Interviewer: The target is an M23 family metallopeptidase from a Candidatus Woesearchaeota archaeon: MSQTKNVYALPFNKKDLIKAISHPKAHFAHLSNAIDFILPLGTKVLASKAGKVIDIKVDSNKGGFEPKYNDMKFVNYLTIKHSNKEYSQYVHLKHNGSLVKIGDKVKQGQPIALSGNTGFTTAPHLHFHIFKFVKTGIGWETLKIKFKEKVFVDKTDNPVPKKFNKTLKELERVRKSLK

The starting binder is a nanobody: EVQLLESGGGLVQAGDSLRLSCAASGRTFINTVMGWFRQAPGKEREFVAAILWSEEITYYADSVKGRFTISRDNAKNTVYLQMNSLKPEDTAIYYCAAQSLNFLGDLYSGNYYDYWGQGTQVTVSS

Predicted structure:
Amino acid sequence: MSQTKNVYALPFNKKDLIKAISHPKAHFAHLSNAIDFILPLGTKVLASKAGKVIDIKVDSNKGGFEPKYNDMKFVNYLTIKHSNKEYSQYVHLKHNGSLVKIGDKVKQGQPIALSGNTGFTTAPHLHFHIFKFVKTGIGWETLKIKFKEKVFVDKTDNPVPKKFNKTLKELERVRKSLK
Amino acid sequence: EVQLLESGGGLVQAGDSLRLSCAASGRTFINTVMGWFRQAPGKEREFVAAILWSEEITYYADSVKGRFTISRDNAKNTVYLQMNSLKPEDTAIYYCAAQSLNFLGDLYSGNYYDYWGQGTQVTVSS
């Protein structure tokens, strides 16, 4: 399993972290190394490593755990290119929540955005991953992250609350139809 | 707003070469995935090739490997498809498409490309 060559800092002040999770049903295949950091809404998101901001989308003010919110038009995010052809992505950002512009060079620990709940979410959190482009699979994959800090990531397959069962059935149907 | 404009299509003989261009305007595509898809009459749109704007990585459908080459000119925001050794089965409308890096979609599936050009016709006679 491929690991990052770079060492990354947590993308937030550690005191703000409520819980780090990576559910197998949400994070599998090319996304298997993604992490959901449960944070208070509007937490400052920090650049995990120095790099260049290559994409920002913060125009959405919509989100929830309904199949329609799995459309990318509803999700906010920011992407940074780092050394060793590694990229960090910061997802579910707040509406108008970028603190930087495309093309900006940022330093590790620099505030870059505010966390939110946009797109396909059950609760406010920061979806975070490091990825690289590959020629196999769908053309890219997430990497196991080397963090500067020690972080416990709960990978247990905890059940989603029953109120979301309809949404989970719809998501599985959609996932199957894409193959 | 992003606009993609293809050019360079035409009528050629089997064995000939053509070069397609895709000019991007609006937002900068420096950090996106650009691709080519094609659709023959009565068939589904299919993947041809893709190139990362920021990396030296290219992707090809098996049917075009060794004959087609995708390339880019970042200064002109333009992507090219060099098509050599053309065959009648390459006859199709060729579409330029772009996929944002931030929503990690399948680079080989047209369902994950957000922006599309109008298409340019390529006809290869036997």

How does it sit on the target?

Designer: It has no reliably predicted position. All structures and binding changes here come from computer modelling, not measurement. Residues are numbered sequentially along each chain, without an antibody numbering scheme.

Interviewer: Is the nanobody a worse binder after Tyr59→Phe in its CDR2?

Designer: Yes, it is predicted to bind worse than the start, our running best. The ring loses its hydroxyl, but neither design docks convincingly, so I can't point to a lost bond.

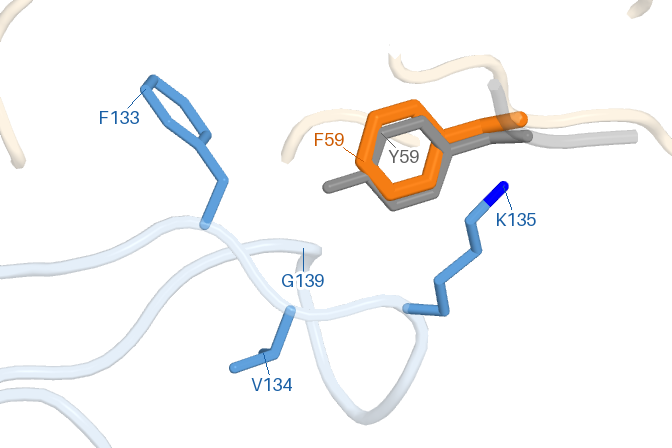
Tyr59→Phe near target Phe133, Val134, Lys135 and Gly139, with the old side chain gray, the new one orange and target residues blue. Each close-up shows one of several predicted models, with close polar atoms joined by dashes; a bond that most other predictions lack is treated as absent in the text.

Interviewer: Compare Glu55→Ser/Ser100→Asn with the running best. Which binds more tightly?

Designer: The running best, by prediction. CDR2 loses a negative charge and CDR3 gains an amide, with the placement still uncertain.

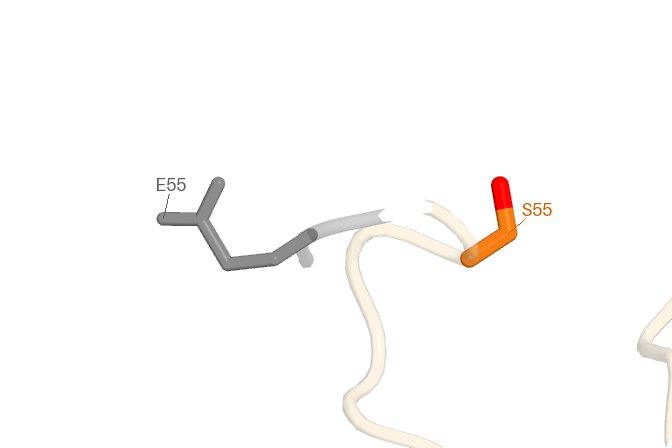
Glu55→Ser, old binder overlaid on the new pose, with no target residue close enough to draw.

Interviewer: How does Glu55→Gln/Ile57→Pro/Leu104→Ile/Gly105→Tyr look?

Designer: Poor; modelled binding deteriorates. CDR2 loses that charge and gains a rigid proline, while CDR3 gains branching and a large ring. No dependable interface emerges to explain the decline.

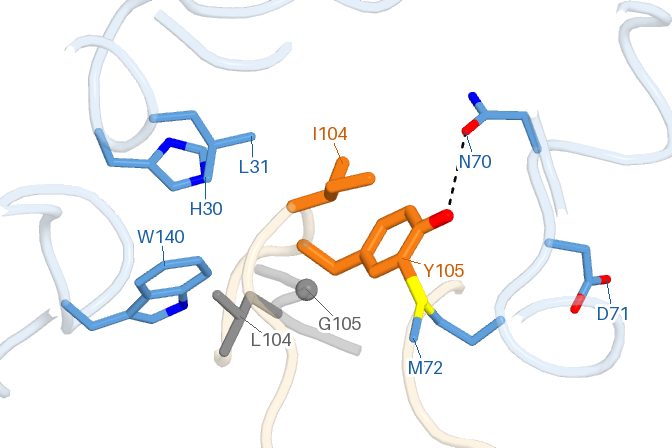
Leu104→Ile and Gly105→Tyr, overlaid near target His30, Leu31, Met72 and Trp140.

Interviewer: I'm tempted to drop Leu101→Val/Phe103→Ile/Asp106→Tyr/Leu107→Phe. Would I miss a better binder?

Designer: No, drop it; computed binding declines. This reshapes three hydrophobic CDR3 side chains and replaces an acid with a ring, without settling the pose. No single mutation can be blamed.

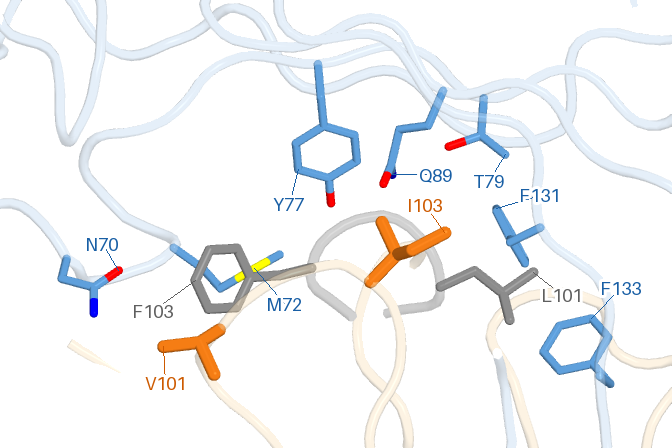
Phe103→Ile and Leu101→Val near target Met72, Tyr77, Phe131 and Phe133.

Interviewer: Any benefit from Leu52→Met/Asn102→Met/Gly105→Asn/Asp106→Tyr?

Designer: None; it's a predicted liability. CDR2 and CDR3 each gain a flexible methionine, and CDR3 loses a glycine and a charge. The contacts remain too uncertain to interpret.

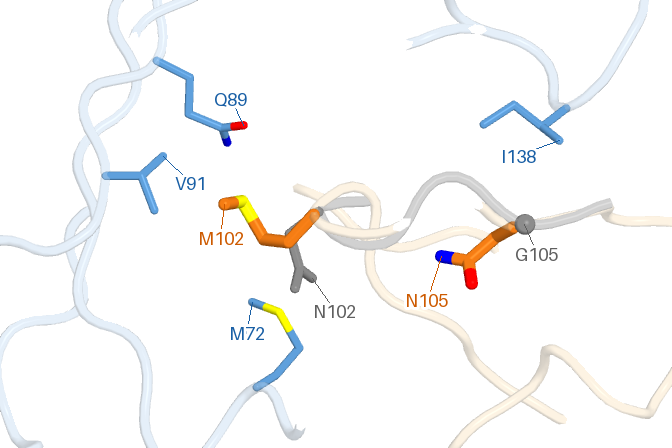
Asn102→Met and Gly105→Asn, overlaid near target Met72, Gln89, Val91 and Ile138.

Interviewer: Does Asn31→Val/Tyr108→Lys make it a worse binder?

Designer: Yes, in the model. CDR1 trades an amide for a hydrophobic group, and CDR3 a ring for a positive charge. The nanobody still has no clear seat.

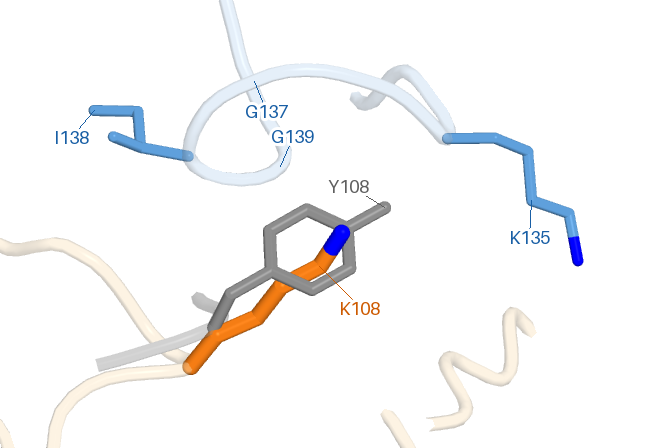
Tyr108→Lys near target Lys135, Gly137, Ile138 and Gly139.

Interviewer: Which binds more tightly, Leu104→Phe/Tyr108→Glu or the running best?

Designer: The running best is expected to. CDR3 gains a ring at one position and swaps another for an acid, again without a trustworthy pose.

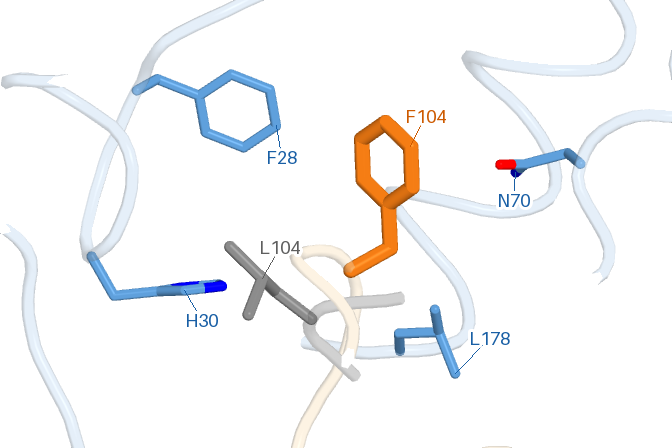
Leu104→Phe, overlaid near target Phe28, His30, Asn70 and Leu178.

Interviewer: And how does Gly105→Met/Tyr108→Ala in CDR3 look?

Designer: Poor, with weaker predicted binding and no settled position. Every variant so far that removes the binder's ring at 108 fares worse, though each carries another mutation. The start remains the running best.

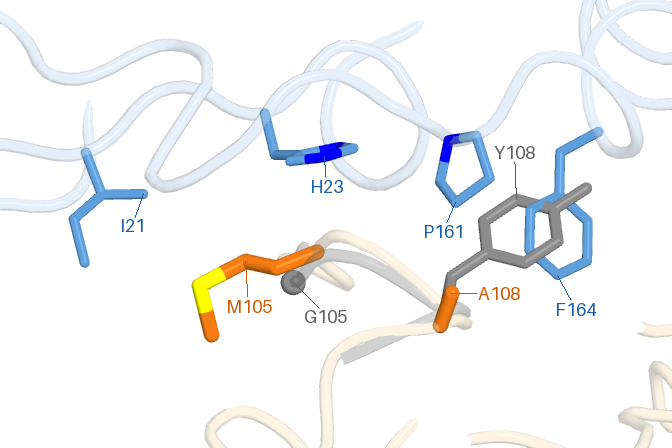
Gly105→Met and Tyr108→Ala, overlaid near target Ile21, His23, Pro161 and Phe164.

Interviewer: If I drop Leu107→Phe on its own, do I miss a better binder?

Designer: Yes, keep it; predicted binding improves, making it the running best. Where the leucine had no reliable placement, this CDR3 phenylalanine rests against target Phe133, Gly139 and Trp140, and its backbone hydrogen-bonds to that of target Ile138. A broad ring plausibly suits that aromatic patch. The earlier four-mutation variant included this change, so its companions apparently masked the benefit.

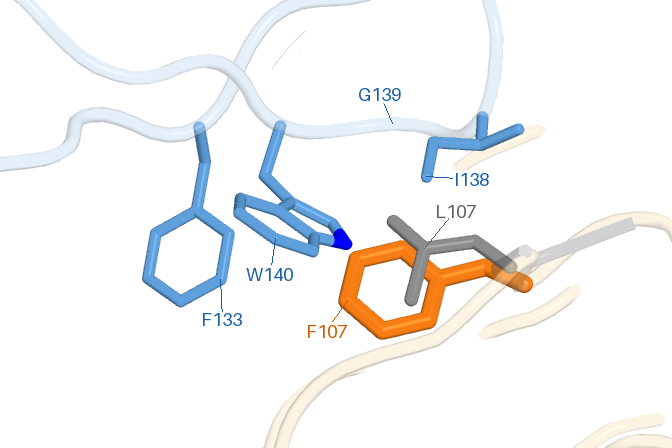
Leu107→Phe with target Phe133, Ile138, Gly139 and Trp140.

Interviewer: Any benefit from adding Ser100→Arg/Leu104→Gln in CDR3?

Designer: Yes, a predicted benefit, and both carry forward. Ser100 had no consistent partner. Arginine forms a salt bridge with target Asp55, hydrogen-bonds to the backbone of Ile56 and lies against Lys57, so its reach and charge seem suited to that strand. Leu104 touched target Phe131 and Trp140, whereas glutamine meets Met72.

The pose shifts too. Binder Glu55 and Leu101 gain contact with target Phe133, and binder Asn102 with target Tyr77. Backbone hydrogen bonds between binder Thr58 and target Lys135, and binder Leu101 and target Tyr77, disappear. Neither mutation can take sole credit.

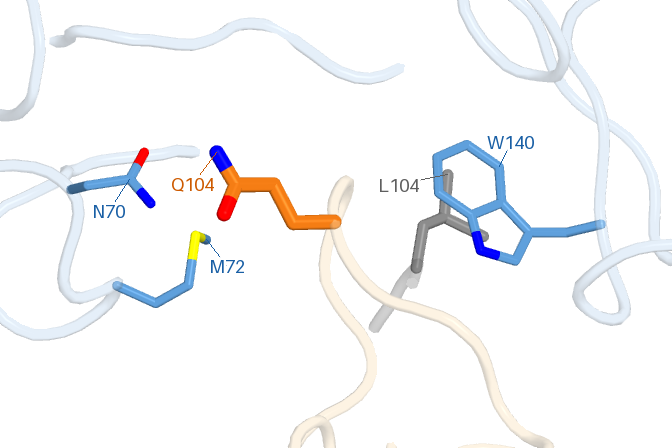
Leu104→Gln, overlaid near target Asn70, Met72 and Trp140.

Interviewer: Is it a worse binder after Asn31→Asp/Ser54→Leu/Asn102→Arg/Phe107→His?

Designer: Yes, the prediction is worse, so we leave these behind. In CDR1, Asn31 hydrogen-bonded to target Asp55; aspartate loses that bond, perhaps through charge repulsion, and only grazes target Ile54. In CDR2, Leu54 merely brushes target Lys81 and Tyr87, as serine did. In CDR3, Arg102 keeps target Met72 but loses Tyr77, and His107 loses target Trp140 while keeping its other contacts. Binder Glu55 also leaves target Phe133. Any of these losses could contribute.

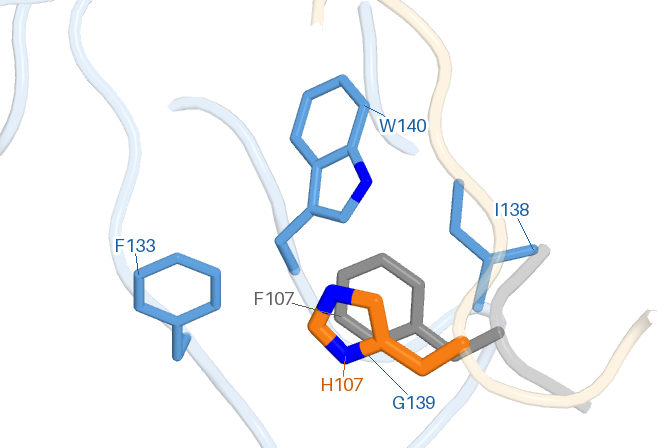
Phe107→His with target Phe133, Ile138, Gly139 and Trp140.

Interviewer: Compare Phe107→Thr with the running best. Which binds more tightly?

Designer: Neither; they look equivalent in the model, so phenylalanine stays. Threonine gives up the packing on target Phe133, Gly139 and Trp140, but keeps the backbone bond to Ile138 and adds another hydrogen bond to that residue's backbone. Binder Ser54 gains hydrogen bonds with target Lys81 and Tyr87, while binder Glu55 loses target Phe133. Polar bonds may offset the lost packing, so a ring isn't essential here.

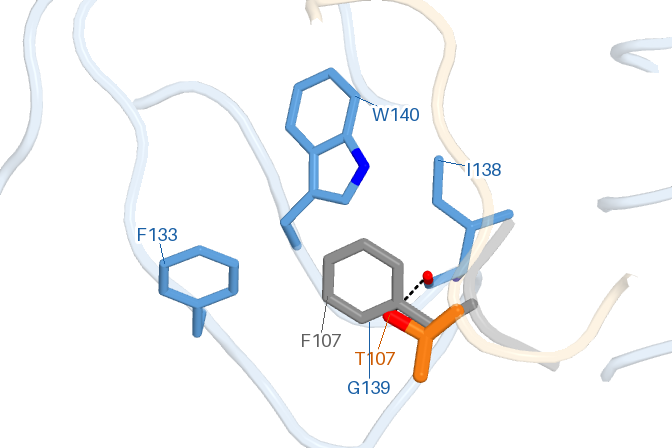
Phe107→Thr with target Phe133, Ile138, Gly139 and Trp140.

Interviewer: How does Phe29→Leu/Leu52→Pro/Gly105→Ser/Tyr108→Phe look?

Designer: Very promising: predicted binding improves greatly, and this becomes the running best. Yet the mutated positions change few contacts. CDR1 position 29 has no stable partner either way. In CDR2, Pro52 lies against target Phe133 as leucine did. In CDR3, Ser105 keeps glycine's backbone hydrogen bond with target Trp140. Phe108 still covers target Gly137 and Ile138, but loses tyrosine's hydrogen bond to the Lys135 backbone.

The gains are elsewhere: binder Ile30 meets target Ile54, and binder Ser54 makes backbone hydrogen bonds with target Lys81 and Tyr87. Adding proline and replacing glycine may steady the loops, but that's inference, and no mutation is isolated.

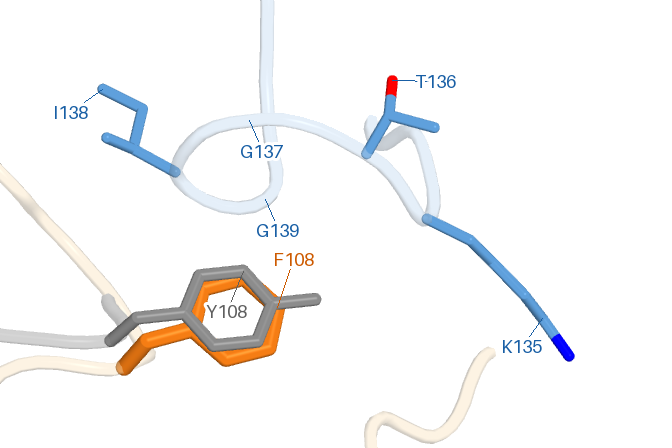
Tyr108→Phe beside the target loop from Lys135 to Gly139.

Interviewer: Would dropping Phe103→Pro mean missing a better binder?

Designer: No, computed binding is about the same, and phenylalanine stays. This CDR3 ring touches target Leu31, Met72, Val75, Val91 and His129. Proline retains Met72 and Val91, exchanging the others for Tyr77 and Gln89. This partly hydrophobic surface seems to accept either nonpolar shape.

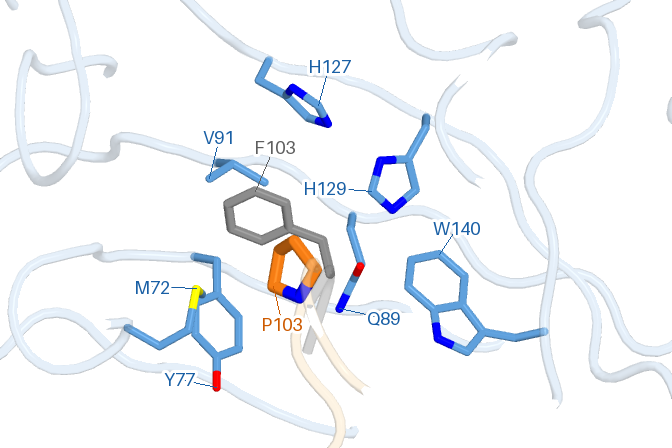
Phe103→Pro near target Met72, Tyr77, Gln89, Val91 and His129.

Interviewer: Any benefit from Asp106→Asn?

Designer: No predicted benefit or harm, so aspartate remains. Both similarly sized CDR3 side chains lean on target Ile138, suggesting the charge matters little there.

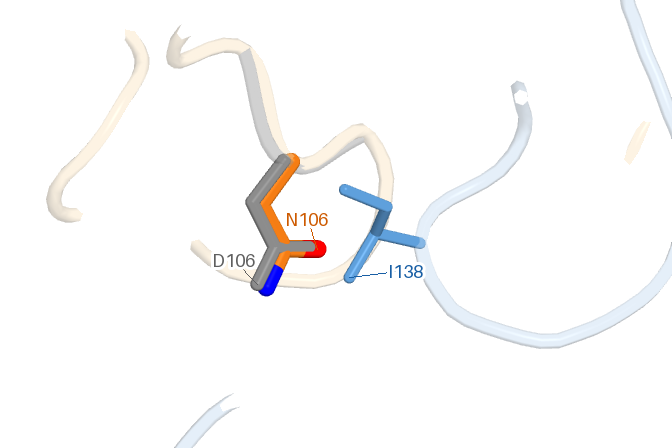
Asp106→Asn beside target Ile138.

Interviewer: Is it a worse binder after Leu101→Val?

Designer: No, it is expected to bind about the same, and we keep leucine. Either CDR3 side chain sits against target Phe131 and Phe133, so the shorter hydrophobic group appears sufficient.

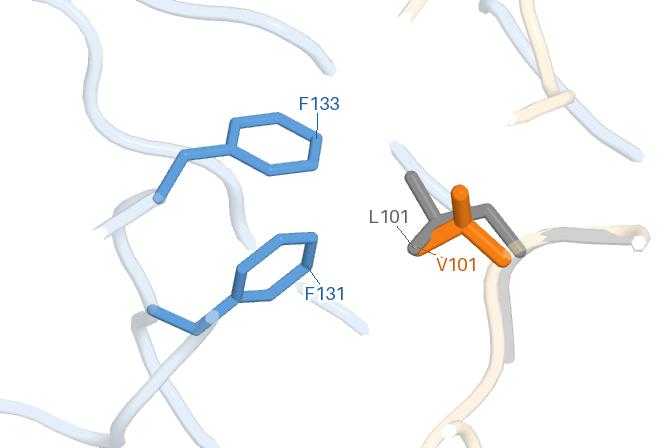
Leu101→Val with target Phe131 and Phe133.

Interviewer: Which design is best overall?

Designer: The one carrying Phe29→Leu/Leu52→Pro/Ser100→Arg/Leu104→Gln/Gly105→Ser/Leu107→Phe/Tyr108→Phe. It has a confidently modelled interface and is predicted to bind far better than the start.

Its sequence is: EVQLLESGGGLVQAGDSLRLSCAASGRTLINTVMGWFRQAPGKEREFVAAIPWSEEITYYADSVKGRFTISRDNAKNTVYLQMNSLKPEDTAIYYCAAQRLNFQSDFFSGNYYDYWGQGTQVTVSS

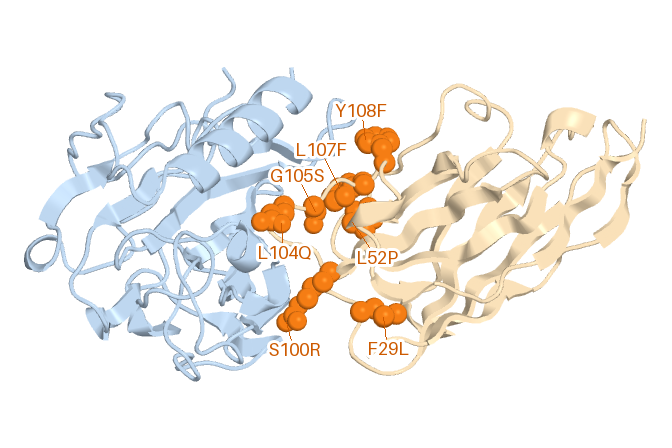
The final complex, target pale blue and binder pale orange, with side chains that differ from the start as orange spheres.

Interviewer: So what does this target want from a binder?

Designer: The predictions favor a nonpolar center with polar partners around it. Binder Pro52, Ile57, Leu101 and Phe107 gather around target Phe133, while binder Phe103 covers Met72 and Val91. Valine serves at 101 and proline at 103.

Along the target's loop from Val134 to Gly139, they favor binder Tyr59, which hydrogen-bonds to the backbone at both ends, and a ring at 108. Position 107 pairs its backbone with target Ile138 and works with either phenylalanine's packing or threonine's extra hydrogen bond. Binder Ser105 holds target Trp140 through a backbone bond.

Among the polar partners, target Asp55 takes a positive side chain at binder 100 and a neutral amide at 31. Target Lys81 forms a salt bridge with binder Glu55, target Tyr87 hydrogen-bonds with binder Ser54 and Glu55, and target Asn70 with binder Gln104.

The predictions argue against removing Tyr59's hydroxyl. Less certainly, since these came with other mutations, avoid an acid facing target Asp55, neutralizing binder Glu55, or removing the ring at 108.